# Mutating a minibinder against the pilus assembly protein PilZ

The starting design was a 63-residue minibinder that set one strand and one helix against the bacterial pilus assembly protein PilZ. All structures and outcomes here were computed, and none was measured in an experiment.

Target sequence: MTTTSGIVQHNIPDKATLYASYMPFLKNGGMFLPGQTRLRMGQEIFLVLSMMSNPEKARVAAKVVWMTPAGAQGGRPAGVGVQFLEADNGMTRSKIENYLAGSLHSEQRTYTI

Starting design: MSRKKRRRRRRFKRRLRRLFKGDDGPKIIIRDSPEKNGFKFEVVVNGKTIYGYIELSDDDEAQ

Folding the sequences together gives this model.
Amino acid sequence: MTTTSGIVQHNIPDKATLYASYMPFLKNGGMFLPGQTRLRMGQEIFLVLSMMSNPEKARVAAKVVWMTPAGAQGGRPAGVGVQFLEADNGMTRSKIENYLAGSLHSEQRTYTI
Amino acid sequence: MSRKKRRRRRRFKRRLRRLFKGDDGPKIIIRDSPEKNGFKFEVVVNGKTIYGYIELSDDDEAQ
Repeated sequence: MTTTSGIVQHNIPDKATLYASYMPFLKNGGMFLPGQTRLRMGQEIFLVLSMMSNPEKARVAAKVVWMTPAGAQGGRPAGVGVQFLEADNGMTRSKIENYLAGSLHSEQRTYTI
Repeated sequence: MSRKKRRRRRRFKRRLRRLFKGDDGPKIIIRDSPEKNGFKFEVVVNGKTIYGYIELSDDDEAQ
């Protein structure tokens, strides 16, 4: 259980989950965190993100901008979407987009839009 | 509001509607926010509300 105030650890095990979680439409990019029920709209966090087999974790300040409640339609899990903050200078967005190269224009559904 | 912001708003709303294709019509409310490219949105379906305060990317290739 990772309940430290302001720090959120999150693991993305594969490319399909990364695609489903990524929110490219947000300024600076963002990510949906399924299962997060303690975060509130506007809350700033420090996200420590593990992606696939990469031993180097991405560390990014982010802000809660999206809330999906339990039981929402479309088969989407409950959780929150966070927007990466300007201080990251696009580094985390770039890392994610590099992993997803060739897939960003997919018609496959995500956890959000 | 600028033409670019209106286009982003329309695209975003269209994508929200696609989330619930096949459901009884979700109630979608989008309001401008004081943020330059920001929107406040609510989607009400089956007594549940998806909502947010988002700023959309300026990057046209992010569509």

The binder's third strand paired with the target through backbone hydrogen bonds, from Tyr51 to target Met67, Tyr53 to target Val65 and Glu55 to target Lys27. Ser57, in the following loop, added another to target Phe25. Binder Ile54 lay against target Leu26 and Val65, while binder Phe12, Phe41 and Ile50 gathered around target Trp66. Along the helix, Phe12, Arg15 and Leu19 met the target's last residue, Ile113.

## Step 1: I54V

I54V raised predicted affinity and became the running best. Valine, one carbon smaller than isoleucine, kept the packing against target Leu26 and Val65. Both are β-branched and suit a strand, so the smaller one may simply have fitted more easily. Elsewhere, binder Leu16 reached target Trp66, while binder Phe12 left target Phe25.

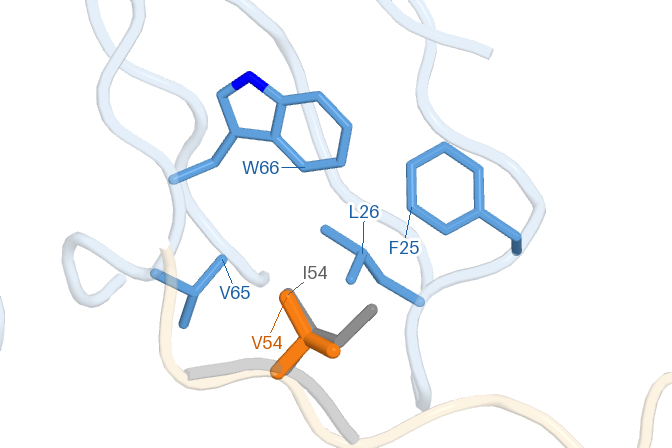
I54V, with the old side chain in gray, the new one in orange, and target Phe25, Leu26, Val65 and Trp66 in blue. The close-ups each come from a single predicted structure, whose polar contacts are dashed; the description keeps to bonds found in a majority of the models.

## Step 2: S57W

S57W ranked far lower than the running best. Tryptophan lay against target Phe25 and Leu26, but serine's backbone hydrogen bond to Phe25 was gone. Making room for the large ring probably displaced the loop, at a cost the added nonpolar contact did not repay.

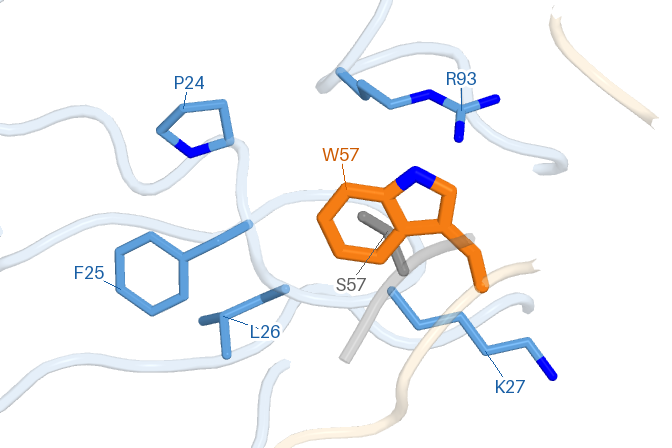
S57W beside target Pro24, Phe25, Leu26 and Lys27.

## Step 3: F41I

With F41I, predicted affinity was much lower. Phe41, on the binder's second strand, had rested on target Trp66, and the variant could not be placed reliably. Isoleucine is also hydrophobic, which suggests that the reach or flat face of the ring mattered.

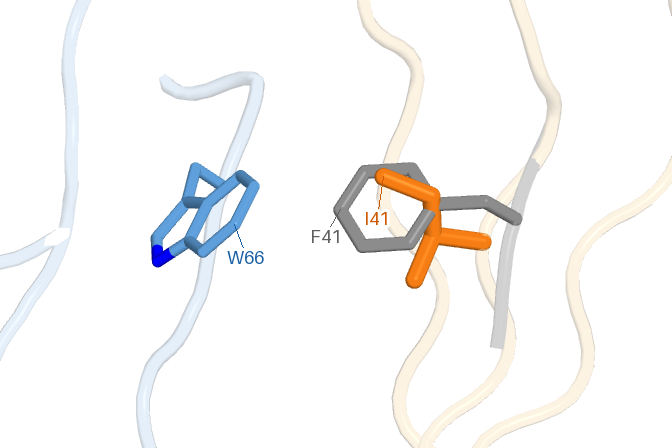
F41I next to target Trp66.

## Step 4: F20Y/F41W/I50Q/G52L

F20Y/F41W/I50Q/G52L ranked far below the running best and gave no dependable pose. Binder Phe20 had touched target Gln73, binder Phe41 and Ile50 had flanked target Trp66, and binder Gly52 had only grazed the surface. Extra bulk at 41 and 52 may have crowded that tryptophan, but no single mutation could be blamed.

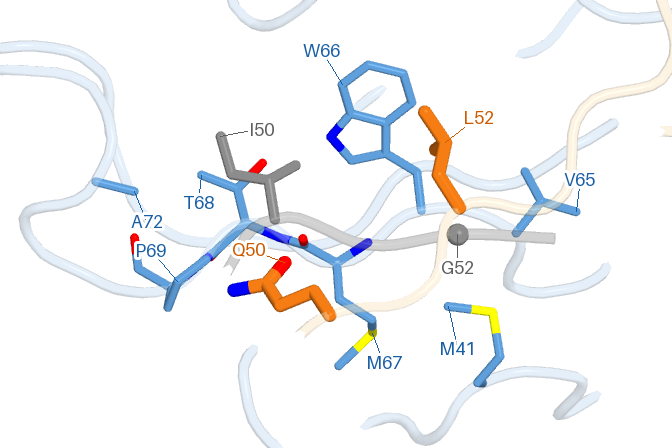
I50Q and G52L overlaid on the earlier pose, near target Met41, Val65, Trp66 and Thr68.

## Step 5: K48V

K48V left predicted affinity essentially unchanged and was not kept. Lysine had contacted target Ala72, and valine extended this to Pro69 and Gly71 in the same target loop. The wider contact brought no net gain, and the positive charge appeared dispensable.

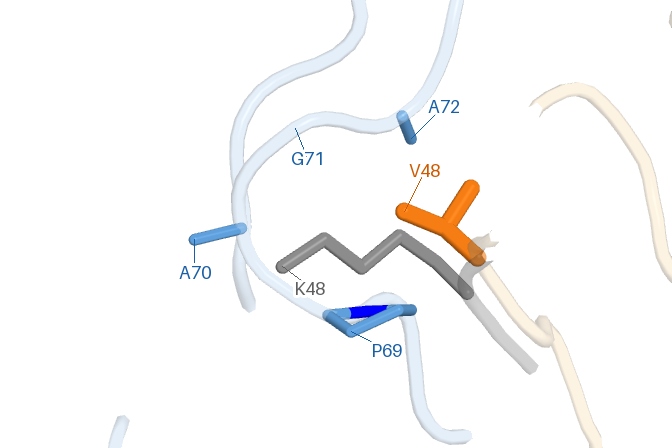
K48V alongside target Pro69, Ala70, Gly71 and Ala72.

## Step 6: F12L/N46S/Y51T/E61D

Predicted affinity fell sharply with F12L/N46S/Y51T/E61D. Binder Thr51 kept the backbone bond to target Met67 but lost tyrosine's packing on it. Binder Leu12 met target Phe25 instead of Ile113, and binder Ser46 lacked asparagine's hydrogen bond to the backbone of target Ala72. Position 61 had no lasting contact in either form. Several of these losses may have added up.

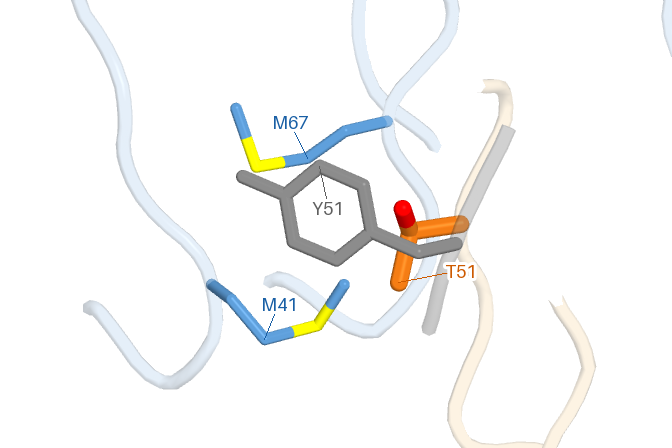
Y51T with target Met41 and Met67.

## Step 7: K21Q

K21Q ranked lower than the running best. Neither lysine nor glutamine at this loop position held a steady contact with the target. The mutation removed a positive charge, but the contacts did not explain the decline.

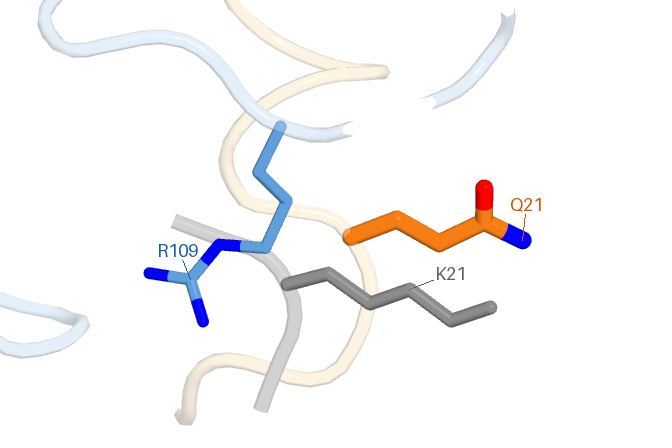
K21Q shown with target Arg109.

## Step 8: L56Y

L56Y gave a far lower predicted affinity. Leucine had only brushed target Phe25, Leu26 and Lys27, and tyrosine brushed Lys27 alone. Although some contacts formed elsewhere, binder Val54 came off target Leu26 and Val65, and binder Leu16 off target Trp66. The larger ring may have changed how the binder sat.

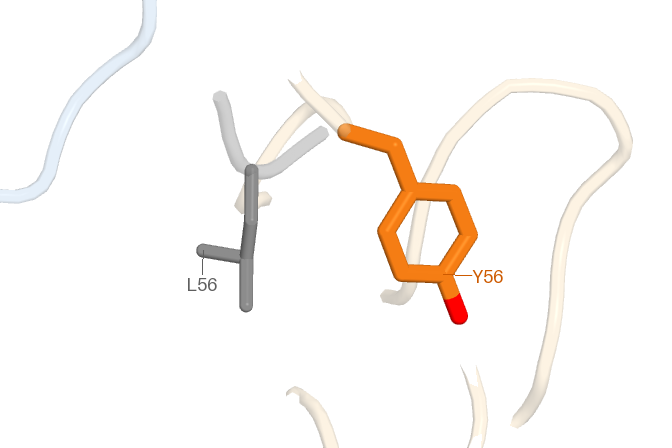
L56Y with the old binder overlaid on the new pose, and no target residue near enough to draw.

## Step 9: F12L/R15K/N46S/Y53F

The F12L/R15K/N46S/Y53F variant ranked much lower. Binder Leu12 and Lys15 still touched target Ile113, and binder Phe53 kept the backbone bond to target Val65. However, position 46 lost its bond to target Ala72, and binder Val54 left target Val65. Step 6 shared F12L/N46S and both losses, which cast suspicion on that pair without isolating either mutation.

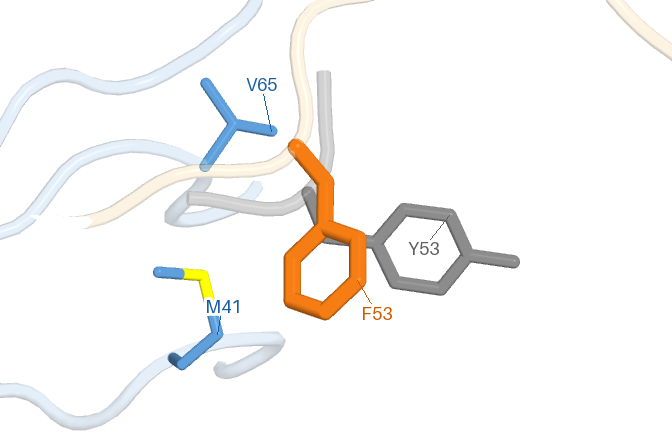
Y53F near target Met41 and Val65.

## Step 10: V54F

V54F lowered predicted affinity by a wide margin. Phenylalanine kept valine's contacts with target Leu26 and Val65 and added Phe25 and Trp66, while binder Tyr51 lost target Met41. With valine ahead of both isoleucine and phenylalanine, this site seemed to prefer a compact side chain, perhaps because bulk pushes against the paired strand.

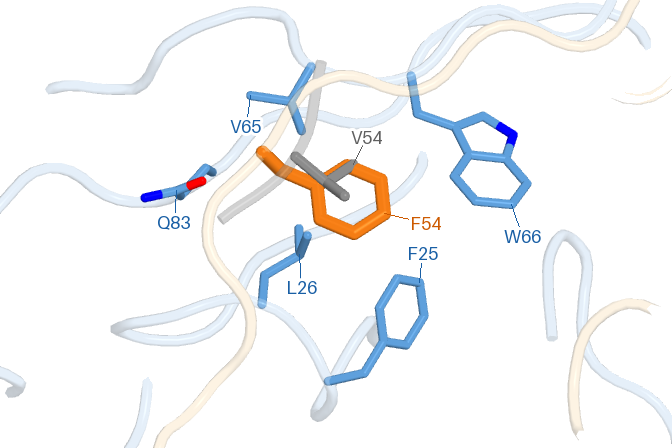
V54F among target Phe25, Leu26, Val65 and Trp66.

## Step 11: R15Y/K48W/E55L/S57Y

R15Y/K48W/E55L/S57Y ranked far lower, and its placement on the target was uncertain. Leucine could not replace the salt bridge from binder Glu55 to target Lys27. The other mutations put large rings where the binder had met target Ile113, Ala72 and Phe25. S57Y recalled the costly ring in step 2, though its own share was unknown.

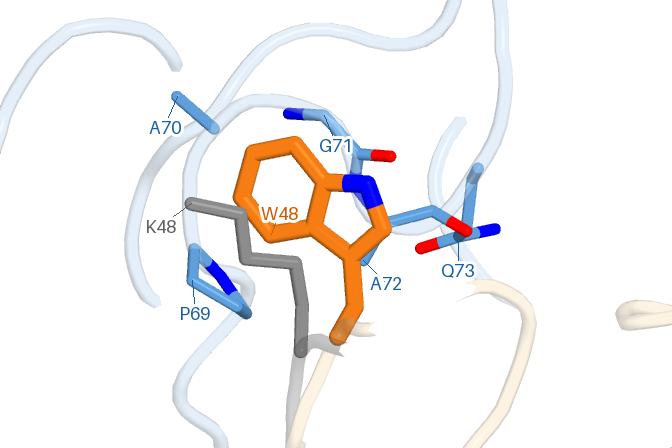
K48W overlaid on the earlier pose, beside target Pro69 through Gln73.

## Step 12: L19I/F41Y/G52L/Q63V

For L19I/F41Y/G52L/Q63V, predicted affinity was much lower, and no trustworthy complex emerged. Binder Leu19 had contacted target Gln73, Thr112 and Ile113, whereas binder Gln63 had no stable partner. As in step 4, positions 41 and 52 both grew, so crowding near target Trp66 was again a possible cause.

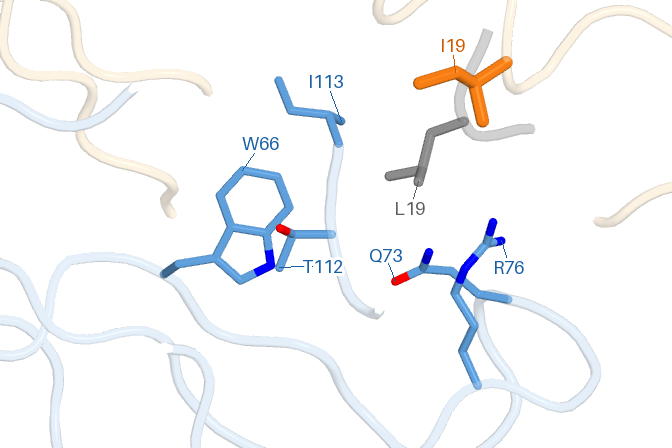
L19I overlaid on the earlier pose, with target Gln73, Arg76, Thr112 and Ile113.

## Step 13: L19P

L19P ranked below the running best. Leucine's packing on target Gln73, Thr112 and Ile113 gave way to a backbone hydrogen bond with target Arg109, and binder Glu55 lost its salt bridge. Proline lacks the amide hydrogen that a helix uses, so it may have distorted the helix end and shifted the binder.

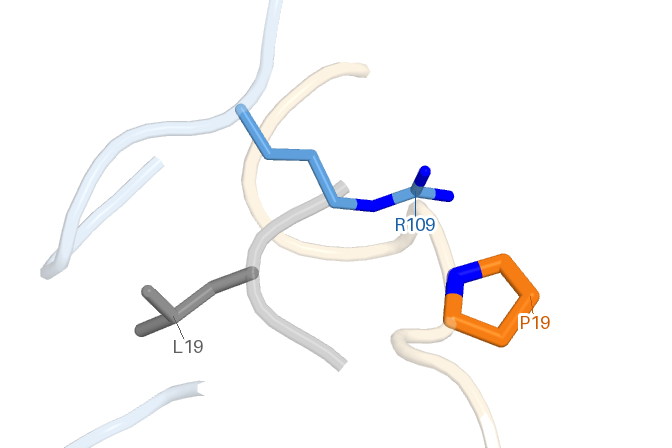
L19P near target Arg109, with the old binder overlaid on the new pose.

## Step 14: T49F

Predicted affinity was lower with T49F. Phenylalanine, like threonine, only skimmed target Met67 and Pro69, so the ring found little to cover. Binder Glu55 traded its salt bridge with target Lys27 for a hydrogen bond to target Gln83, but the contacts offered no clear cause.

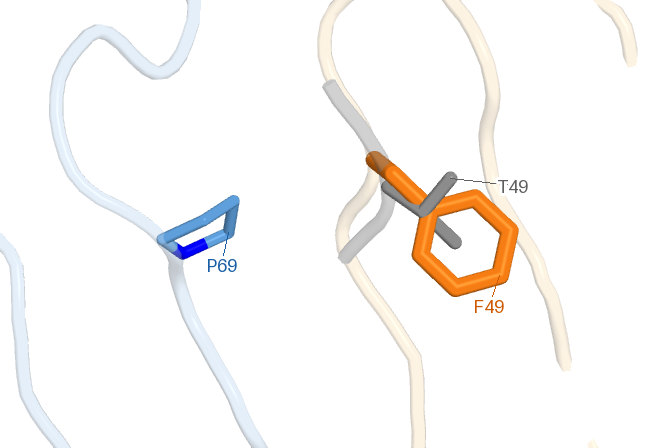
T49F beside target Pro69.

## Step 15: L19Q/F41W/G52I/Y53E

Together, L19Q/F41W/G52I/Y53E ranked lower. Binder Gln19 hydrogen-bonded to target Arg76 and stayed on Ile113, and binder Glu53 preserved the backbone pairing with target Val65. Binder Ile52 now touched target Trp66, while binder Trp41 and Leu16 did not. Position 52 could therefore hold a side chain, though possibly at its neighbors' expense.

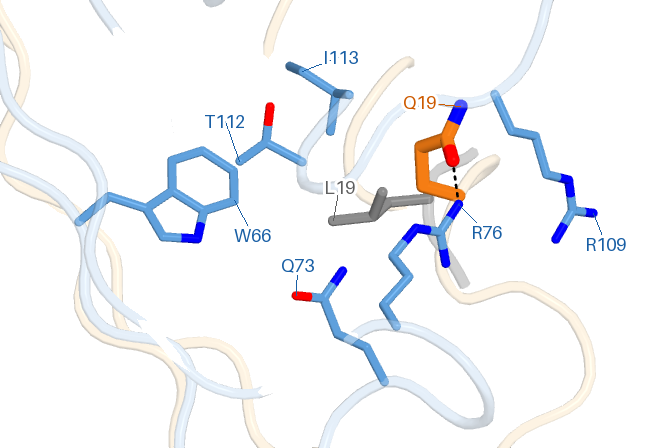
L19Q with target Gln73, Arg76, Thr112 and Ile113.

## Step 16: L19K/F20V/F41Y/L56F

L19K/F20V/F41Y/L56F brought a steep drop in predicted affinity and left the binding pose unresolved. The mutations replaced the binder's Leu19 and Phe20, both partners of target Gln73, and added a hydroxyl to the ring facing target Trp66. They also put a ring at 56, as in step 8. These effects could not be separated.

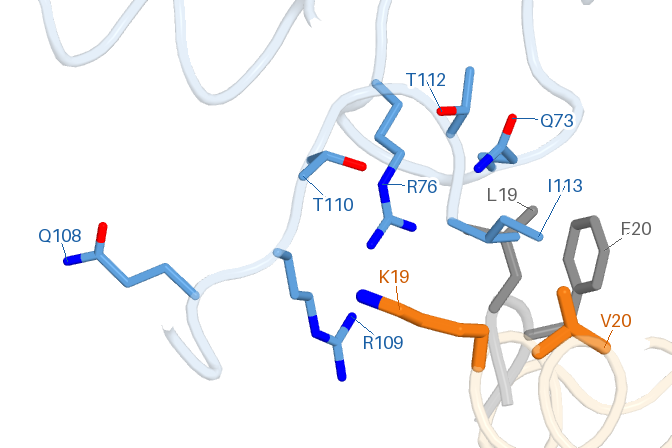
L19K and F20V overlaid on the earlier pose, near target Gln73, Arg76, Thr112 and Ile113.

## Step 17: L19H

L19H ranked higher and joined I54V in the running best. Histidine stayed on target Ile113, gave up Gln73 and Thr112, and made a backbone hydrogen bond to target Arg76. Around it, binder Arg15 bonded to the backbone of target Ile113, binder Leu16 packed against that residue, and binder Phe20 reached target Arg76.

A flat, polar ring may suit this partly charged patch better than leucine does. The gain came even though binder Glu55 lost its salt bridge and binder Leu16 left target Trp66.

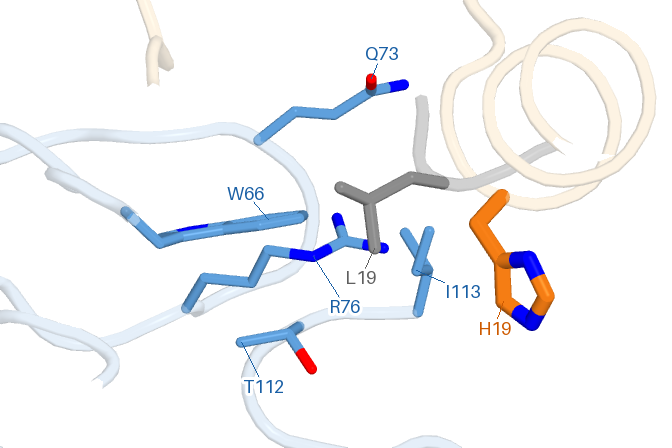
L19H among target Trp66, Gln73, Arg76, Thr112 and Ile113.

## Step 18: F20Y/K48R/I50T/Y53V

With F20Y/K48R/I50T/Y53V, predicted affinity was higher, and all four mutations entered the running best. Binder Tyr20 kept target Arg76 and Ile113 but released Gln73, and binder Arg48 touched target Gly71 as lysine had. Binder Thr50 retained target Trp66 while leaving Thr68 and Ala72. Binder Val53 kept its backbone bond and added packing on target Met41.

Binder Glu55 also regained its salt bridge in place of the bond to target Gln83. Threonine and valine both favor strands and may have supported the pairing, but no one mutation could take the credit.

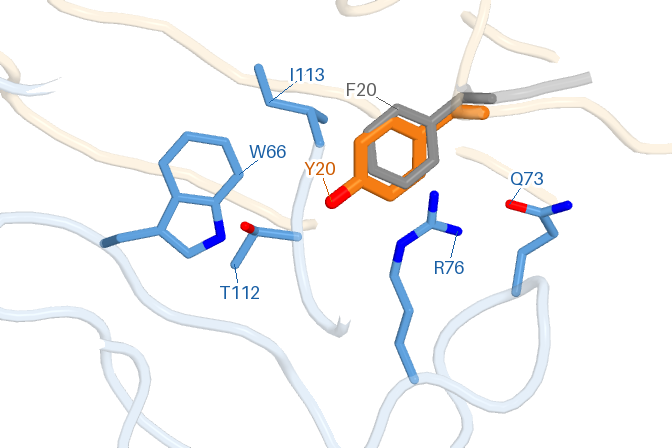
F20Y beside target Gln73, Arg76 and Ile113.

## Step 19: F12S

F12S ranked far lower than the running best and had no convincing pose. Binder Phe12 had lain against target Ile113. Small, polar serine probably could not replace that nonpolar cover, and it may also have weakened the helix.

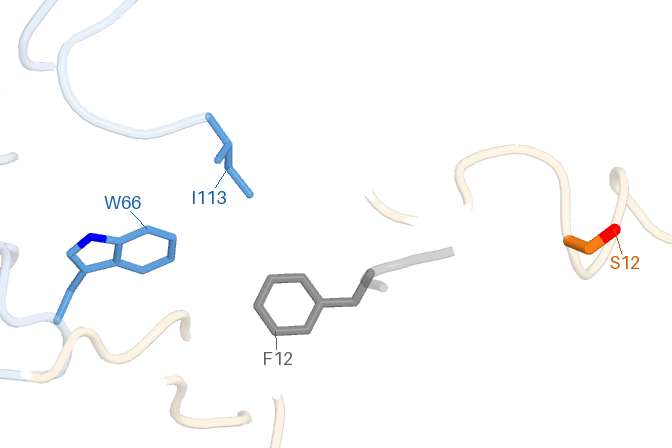
F12S overlaid on the earlier pose, with target Trp66 and Ile113.

## The resulting design: L19H/F20Y/K48R/I50T/Y53V/I54V

The best design overall came from step 18. It ranked far higher than the start, and its interface was predicted with confidence.

Final sequence: MSRKKRRRRRRFKRRLRRHYKGDDGPKIIIRDSPEKNGFKFEVVVNGRTTYGVVELSDDDEAQ

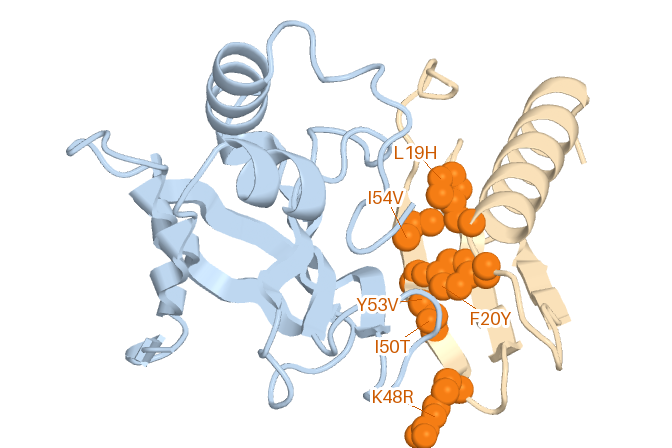
The final complex, with the target in pale blue, the binder in pale orange and side chains that differ from the start as orange spheres.

## What PilZ wants from a binder

The predictions favored a strand and adjoining loop whose backbone, at positions 51, 53, 55 and 57, paired with target Met67, Val65, Lys27 and Phe25. Position 54 did best with compact, nonpolar valine against target Leu26 and Val65. The best design also set Tyr51 on target Met41 and Met67, Val53 on target Met41, and acidic Glu55 against target Lys27, although none of these was tested alone.

Beside the strand, the predictions favored phenylalanine at 41 against target Trp66 and at 12 against target Ile113. Histidine was the preferred residue at 19, where it and an aromatic neighbor at 20 engaged target Arg76 and Ile113. Tyr20, Arg48, Thr50 and Val53 were supported in the binder only as a group.

The predictions argued against large rings at 49, 54, 56 and 57, and against proline at 19, serine at 12, isoleucine at 41 and glutamine at 21. Every variant that replaced binder Gly52 also ranked lower, though always alongside other mutations. Touching more of the target did not by itself raise predicted affinity, and the favored side chains were those that fitted while leaving the strand pairing and its packing in place.